# Fitting a helical minibinder to a DUF6922 protein

A tryptophan in a surface loop is the landmark of this site on the target, a DUF6922 domain-containing protein. Helices 2 and 3 of a 94-residue minibinder cover the surface around it. All structures and binding effects described here are predicted by computation, and none is measured.

Target sequence: MRTFTQEEKDLLSPVFWEIDIDKIDKSDFDSHKKYVIERILQYGMTEHVSWMLKNFSENDITDAVKSSRIIDRRTANYWSLHYGINKNEILCFTKQSEMSNSMF

Starting binder: SDEDEKEAEELIEEIKKVFTAFKAWVEKLRRERPNLSEEEFKKELAKAKKKYKRGFSKLMPRAKEFRQRDADAYEEIMEVVPRIRKGTLAVLEQ

Structure prediction before any mutation:
Amino acid sequence: MRTFTQEEKDLLSPVFWEIDIDKIDKSDFDSHKKYVIERILQYGMTEHVSWMLKNFSENDITDAVKSSRIIDRRTANYWSLHYGINKNEILCFTKQSEMSNSMF
Amino acid sequence: SDEDEKEAEELIEEIKKVFTAFKAWVEKLRRERPNLSEEEFKKELAKAKKKYKRGFSKLMPRAKEFRQRDADAYEEIMEVVPRIRKGTLAVLEQ
């Protein structure tokens, strides 16, 4: 079983404030990749991003960037340039990106 | 600027108050424990956790604005949360 180290719990808990990180393991994060990546992209600092890059693949991250309704345009732009994602593939840049579904 | 520093300090104090209120609620609940069934205790604890999560969720979007404006203040916020959470939640959940 893949558990969080105490250092990881201390690092991640302020980004995932509604999650009881002491009661889950990394497989729970693997089951919710988009949510985890989106939260780090919205609230993370350099250390959080470094952790994300070590724990998720480029495909995991680009899938989250493409389909996210909650990351801001500046964040989406940075990662589109970093990974070479065509902006017309990124939901946050298309009109009517399902803002009406009230996910936020 | 001085205005940004004051705003950040106020936000950190608001965040600390959410944790302090949660801890006080759980401590009061433990003192009242002999008067509660197991089901009542779990229900009240769940209420305290829900209120804590809701309070934090109202504050963190404001903290996010400091990520670009004042990285040192944002880093302090990110360091405070695990310290308080570890001491409070770990003890209370044993």

Binder F56 and M60 rest against that tryptophan, target W17, and binder S57 hydrogen-bonds to it. Each variant is made from the running best and compared with it, beginning with the starting binder.

## Helix 2 near target Y43, with swaps on helix 3

R67F replaces a helix 2 arginine that hydrogen-bonds to the backbone of target L41, Q42 and G44 and leans on Y43. The swap is predicted to be deleterious. No reliable binding arrangement emerges, plausibly because phenylalanine cannot donate hydrogen bonds to backbone carbonyls.

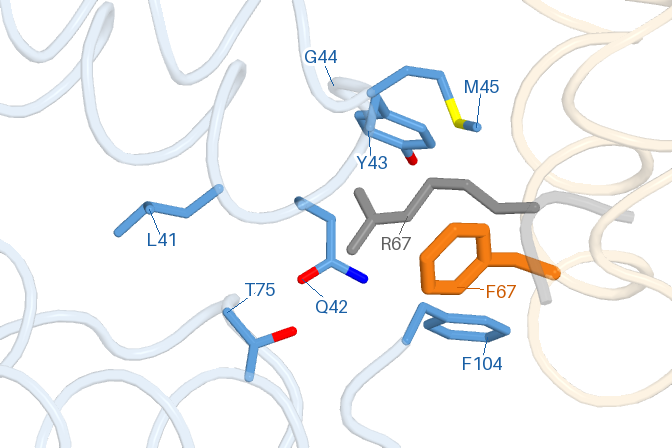
R67F near target L41, Q42, Y43 and G44, with the old side chain gray, the new one orange and target residues blue. Dashes in these pictures mark polar contacts in a single prediction; the description keeps to bonds found in a majority of the models.

Q68D changes the next residue, which only grazes target R74. It is predicted to be beneficial and becomes the running best. The aspartate also just brushes R74, while binder R85 loses its packing against target S13. Charge attraction to R74 may help, but the contacts do not establish this.

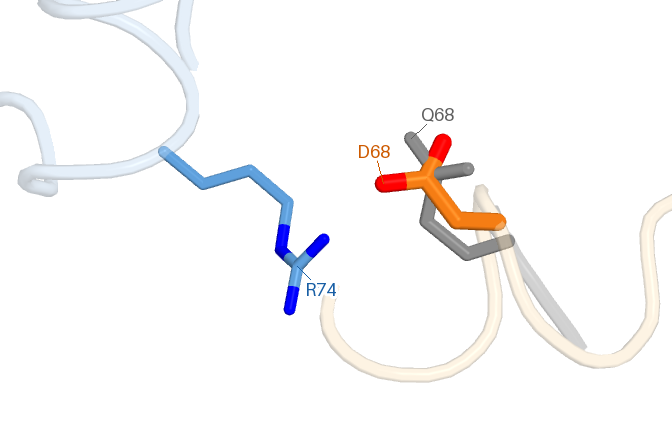
Q68D beside target R74.

K64V+P82E alters a helix 2 lysine lying against target Q42 and Y43, and a helix 3 proline touching target P14. The prediction is strongly deleterious. The binder cannot be placed with confidence; the shorter reach at 64 or the charge beside P14 could be responsible.

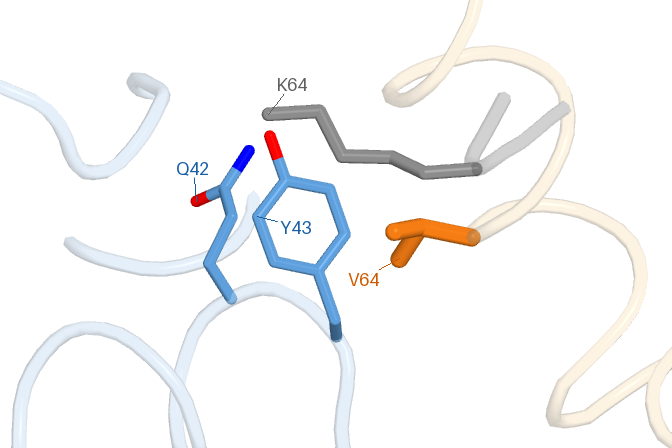
K64V with target Q42 and Y43.

K64R+L89Q changes the same lysine and a helix 3 leucine with no lasting target contact. Predicted to be beneficial, both swaps join Q68D in the running best. R64 keeps the packing and adds a hydrogen bond to the target Q42 backbone and a salt bridge to target D72. Q89 finds no steady partner, and binder M78 leaves target M45. Arginine's branched, charged tip offers a likely explanation, although neither swap is tested alone.

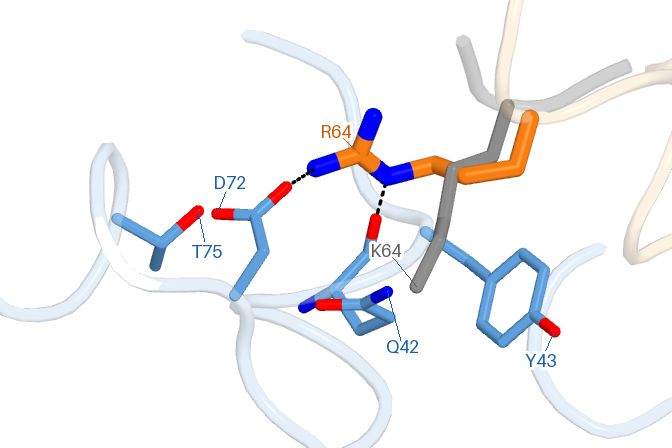
K64R among target Q42, Y43 and D72.

## Around target P14 and along helix 2

P82T+K86Y replaces the proline on target P14 and a helix 3 lysine that forms a salt bridge with target D10. This pair is predicted to be strongly deleterious. No dependable pose remains, perhaps because the charge pair is gone or because branched threonine fits poorly.

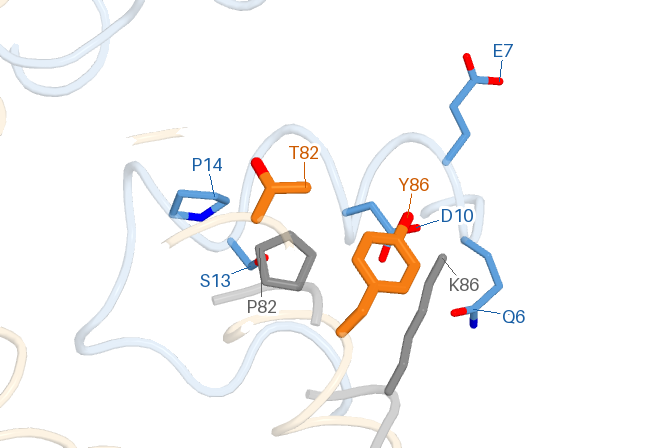
P82T+K86Y overlaid on the earlier pose, near target D10, S13 and P14.

K49L+D68G changes two helix 2 residues. Binder K49 pairs with target D20 while sitting near the like charge of target K23, and binder D68 now forms a salt bridge with target R74. A strongly deleterious effect is predicted. Neither new residue holds a contact, and the interface rearranges, losing the hydrogen bonds of binder S57 and R64. Lost charge pairs or glycine's tendency to loosen helices may contribute.

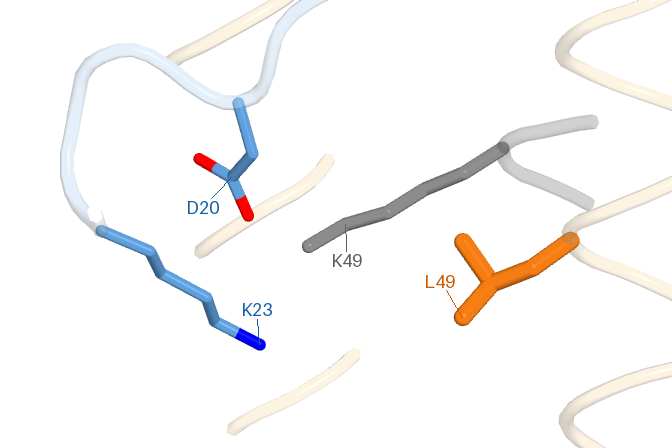
K49L near target D20 and K23.

V81N swaps a helix 3 valine nestled against target S13 and P14, and is predicted to be highly deleterious. The binder's placement becomes uncertain. A polar amide is probably a poor partner for proline's nonpolar ring.

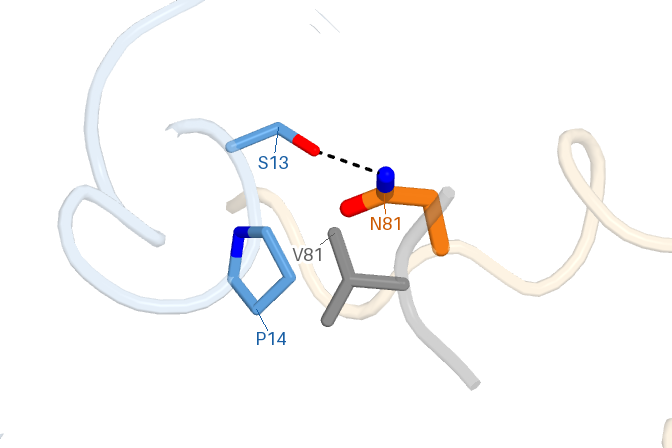
V81N facing target S13 and P14.

## Target Y43, M45 and the flanking acidic residues

R64K+E75F changes the arginine engaging target Q42, Y43 and D72, along with a helix 3 glutamate resting on target M45. The variant is predicted to be strongly deleterious, and yields no trustworthy pose. Earlier designs dock with K64, so suspicion falls on the bulky phenylalanine, though its effect is not isolated.

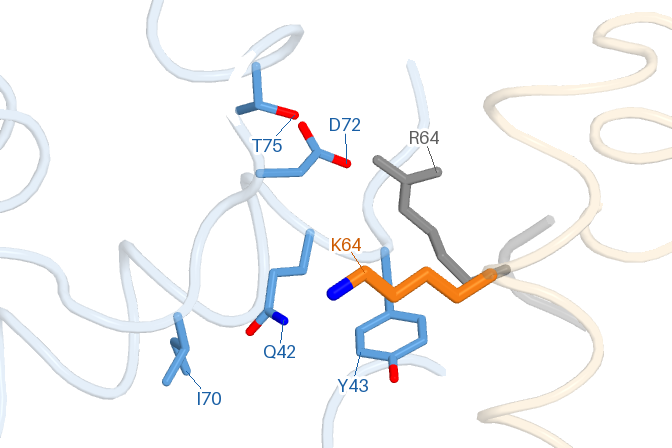
R64K with target Q42, Y43 and D72.

Y74Q replaces a helix 3 tyrosine that lies against target Y43 and M45 and hydrogen-bonds to the Y43 backbone. It is predicted to be severely deleterious. The complex is left poorly defined, suggesting that glutamine cannot match the ring's surface and the hydroxyl's reach.

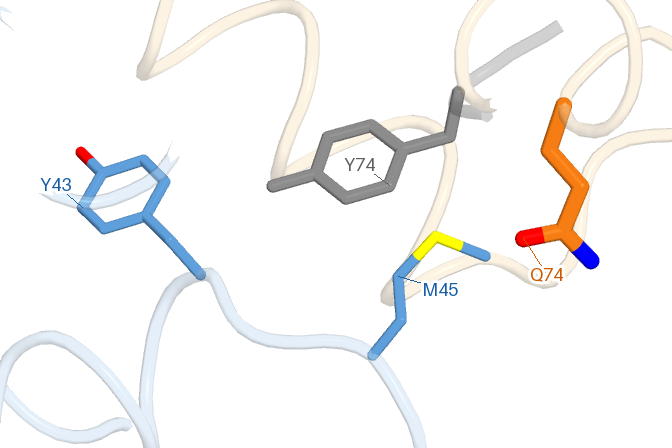
Y74Q overlaid on the earlier pose, beside target Y43 and M45.

K49S changes only the lysine near target D20 and K23. The predicted effect is neutral, and the running best stays. Serine makes no lasting contact, so losing an attraction and a repulsion may roughly cancel. This also points toward D68G as the trouble in K49L+D68G, although leucine and serine need not behave alike.

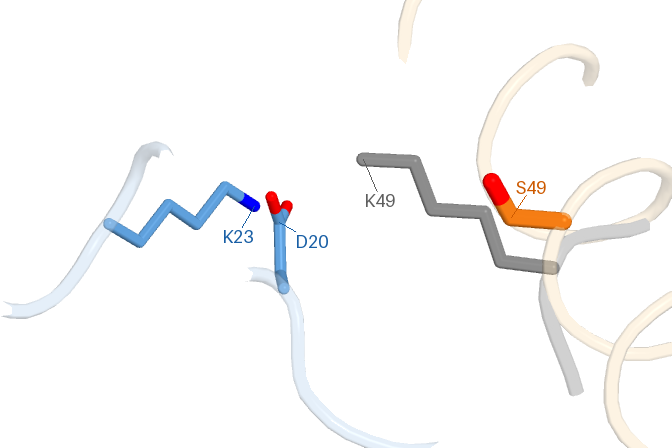
K49S near target D20 and K23.

R85K alters a helix 3 arginine that, in the running best, hydrogen-bonds to target Q6, touches K9 and forms salt bridges with D10 and D22. The swap is predicted to be strongly deleterious. Lysine instead bonds to target S13 and the backbone of F16 and I19, and touches W17, while binder V81 loses contact with S13. Positive charge alone seems insufficient; arginine's broader tip may matter.

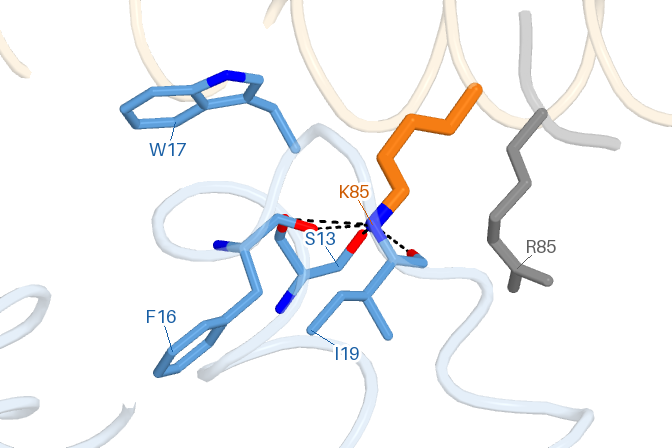
R85K with target S13, F16, W17 and I19, the old binder overlaid on the new pose.

K86R changes the neighboring lysine, which pairs with target D10. This variant is predicted to be neutral and is not kept. Arginine preserves the salt bridge, suggesting that either cation serves here. Elsewhere, binder E75 comes near the like charge of target E47.

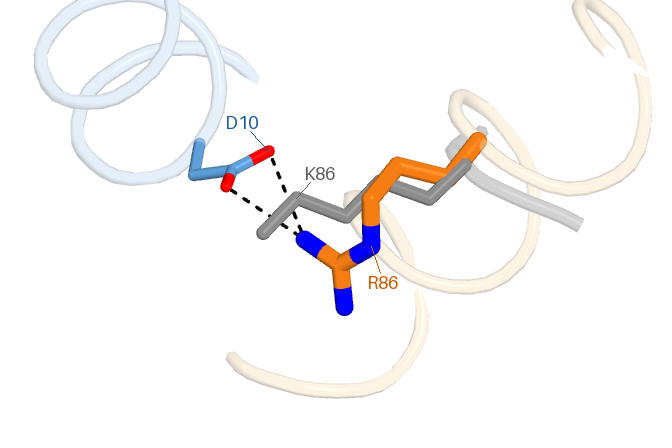
K86R beside target D10.

## The target backbone near Q42 and the stretch around W17

R67A removes the side chain bonded to the backbone of target L41, Q42 and G44. The prediction is strongly deleterious, with no convincing docked structure. Since both a small and a large nonpolar residue fare badly, the missing hydrogen bonds are a likelier cause than size.

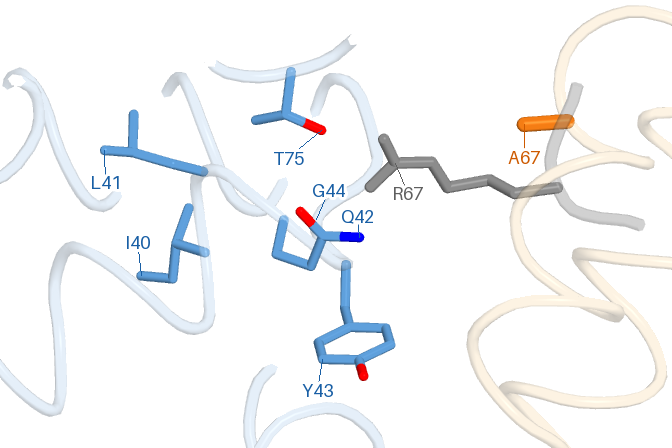
R67A near target L41, Q42 and G44.

P82A replaces the helix 3 proline that contacts target P14. It is predicted to be beneficial and enters the running best. Alanine keeps that contact, and binder R67 gains packing against target Q42. Binder R85 gives up target K9 and D10 and bonds to the S13 backbone, binder V81 leaves S13, and binder D68 approaches target D72. Alanine probably allows a more regular helix while remaining small enough for the site.

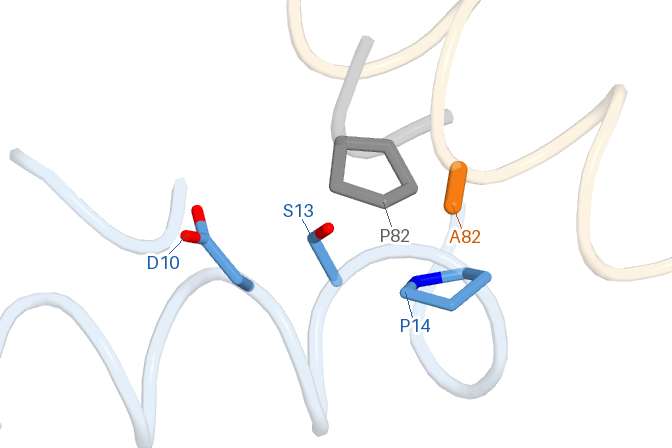
P82A with target D10, S13 and P14.

D68Q restores the starting glutamine where the aspartate now sits near the like charge of target D72. The reversal is predicted to be strongly deleterious, and the binder has no well-defined position. The local contacts do not explain this, since removing a repulsion should help. Longer-range attraction to target R74 is one possibility.

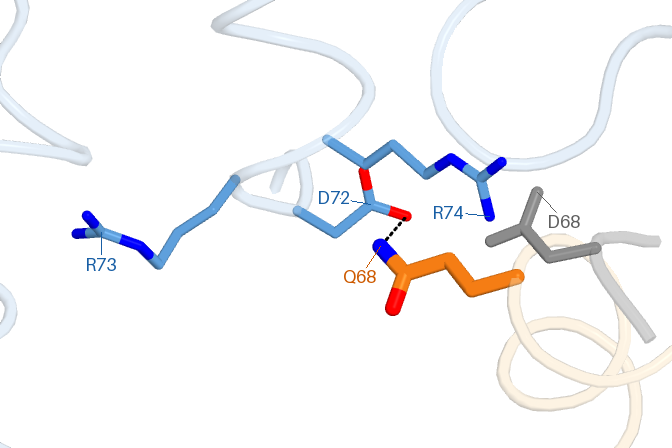
D68Q near target D72, R73 and R74.

R85M changes an arginine that now hydrogen-bonds to the backbone of target S13, W17 and I19 and lies against S13 and W17. A strongly deleterious result is predicted. The binder docks differently, with methionine against target W17 and Y43. As with lysine, the likely loss is arginine's particular spread of hydrogen-bond donors.

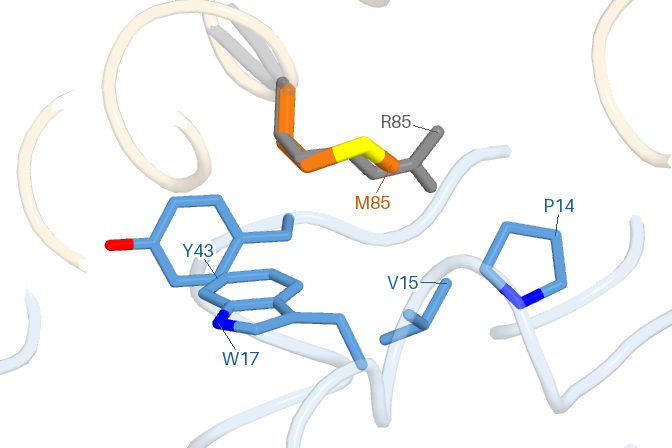
R85M with target W17 and Y43, the old binder overlaid on the new pose.

M60Y replaces a helix 2 methionine touching both target W17 and Y43. It is predicted to be highly deleterious. No credible pose is found, perhaps because a rigid ring cannot follow flexible methionine into the space by these aromatics.

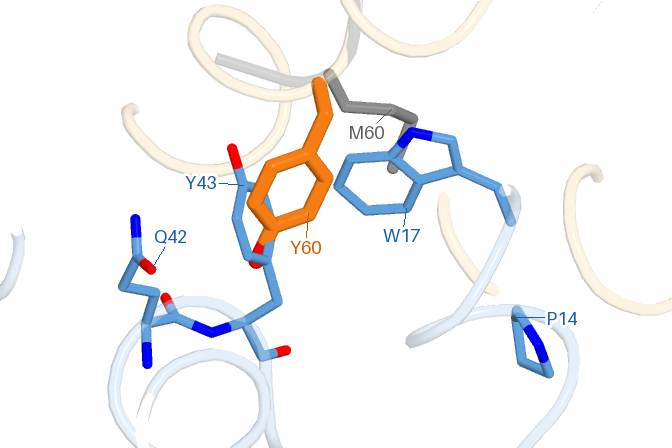
M60Y overlaid on the earlier pose, near target W17 and Y43.

D68Q+E93R changes the aspartate near target D72 and a helix 3 glutamate with no persistent target contact. Together they are predicted to be strongly deleterious. Neither new residue engages the target steadily, the binder shifts, and its R67 loses the bond to target G44. Given its effect alone, D68Q could account for the result.

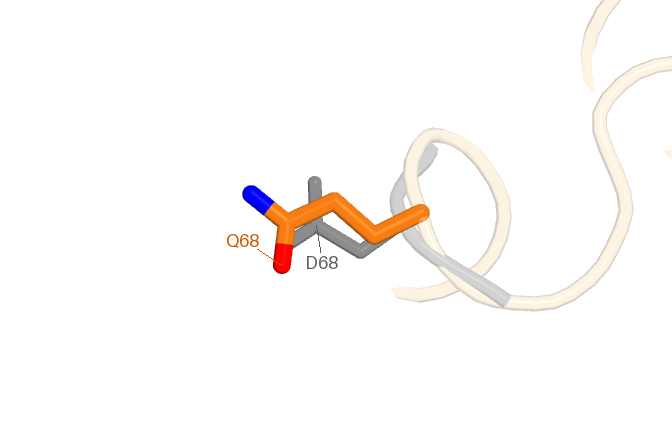
D68Q, with the old binder overlaid on the new pose and no target residue close enough to draw.

R67F, now made in the current running best, replaces the arginine that bonds to the backbone of target L41, Q42 and G44 and rests on Q42. Here it is predicted to be strongly deleterious. The binder adopts another pose, with F67 against target R74 and T75 and a backbone hydrogen bond to R74. The arginine's bonds thus appear to fix where the binder sits.

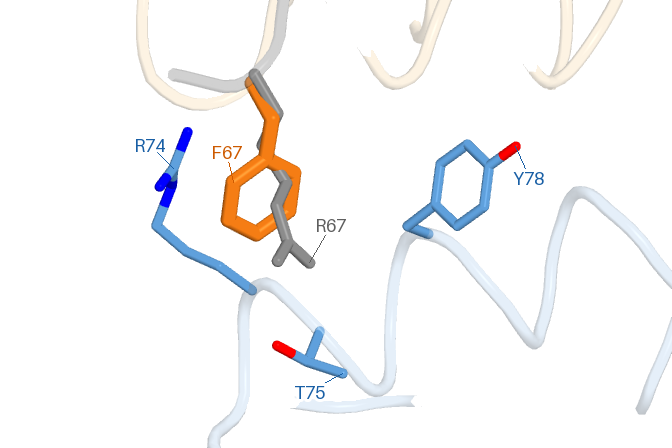
R67F with target R74, T75 and Y78, the old binder overlaid on the new pose.

## What this target wants from a binder

The overall best design carries K64R+Q68D+P82A+L89Q. It is predicted to be far better than the start, with a confidently modelled interface in which Q89 now hydrogen-bonds to target D22.

Best binder: SDEDEKEAEELIEEIKKVFTAFKAWVEKLRRERPNLSEEEFKKELAKAKKKYKRGFSKLMPRAREFRDRDADAYEEIMEVVARIRKGTQAVLEQ

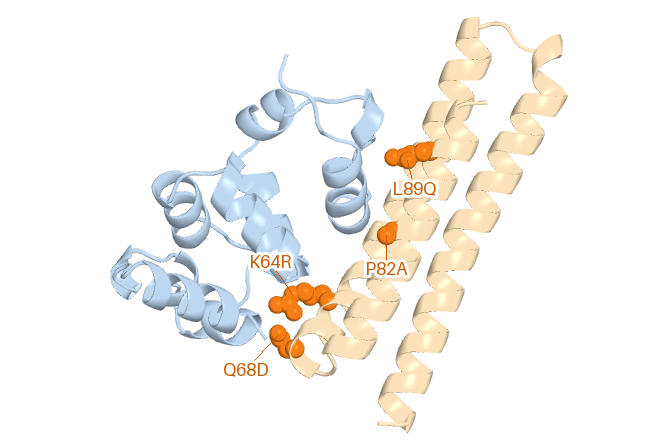
The whole final complex, with the target pale blue, the binder pale orange and side chains that differ from the start as orange spheres.

The predictions favor arginines that reach the target's backbone: binder R67 at L41, Q42 and G44, binder R85 at S13, W17 and I19, and probably binder R64 at Q42. They also favor closely fitted packing, with flexible M60 against target W17 and Y43, aromatic Y74 against target Y43 and M45, and small nonpolar V81 and A82 against target P14. Binder F56 and S57 also contact W17, but are never varied.

At the edges, the predictions prefer aspartate at binder position 68 for unclear reasons, accept lysine or arginine at 86, and tolerate serine at 49. They disfavor replacing the arginines at 67 or 85 (even with lysine at 85), putting a polar amide at 74 or 81, and introducing a bulky ring at 60.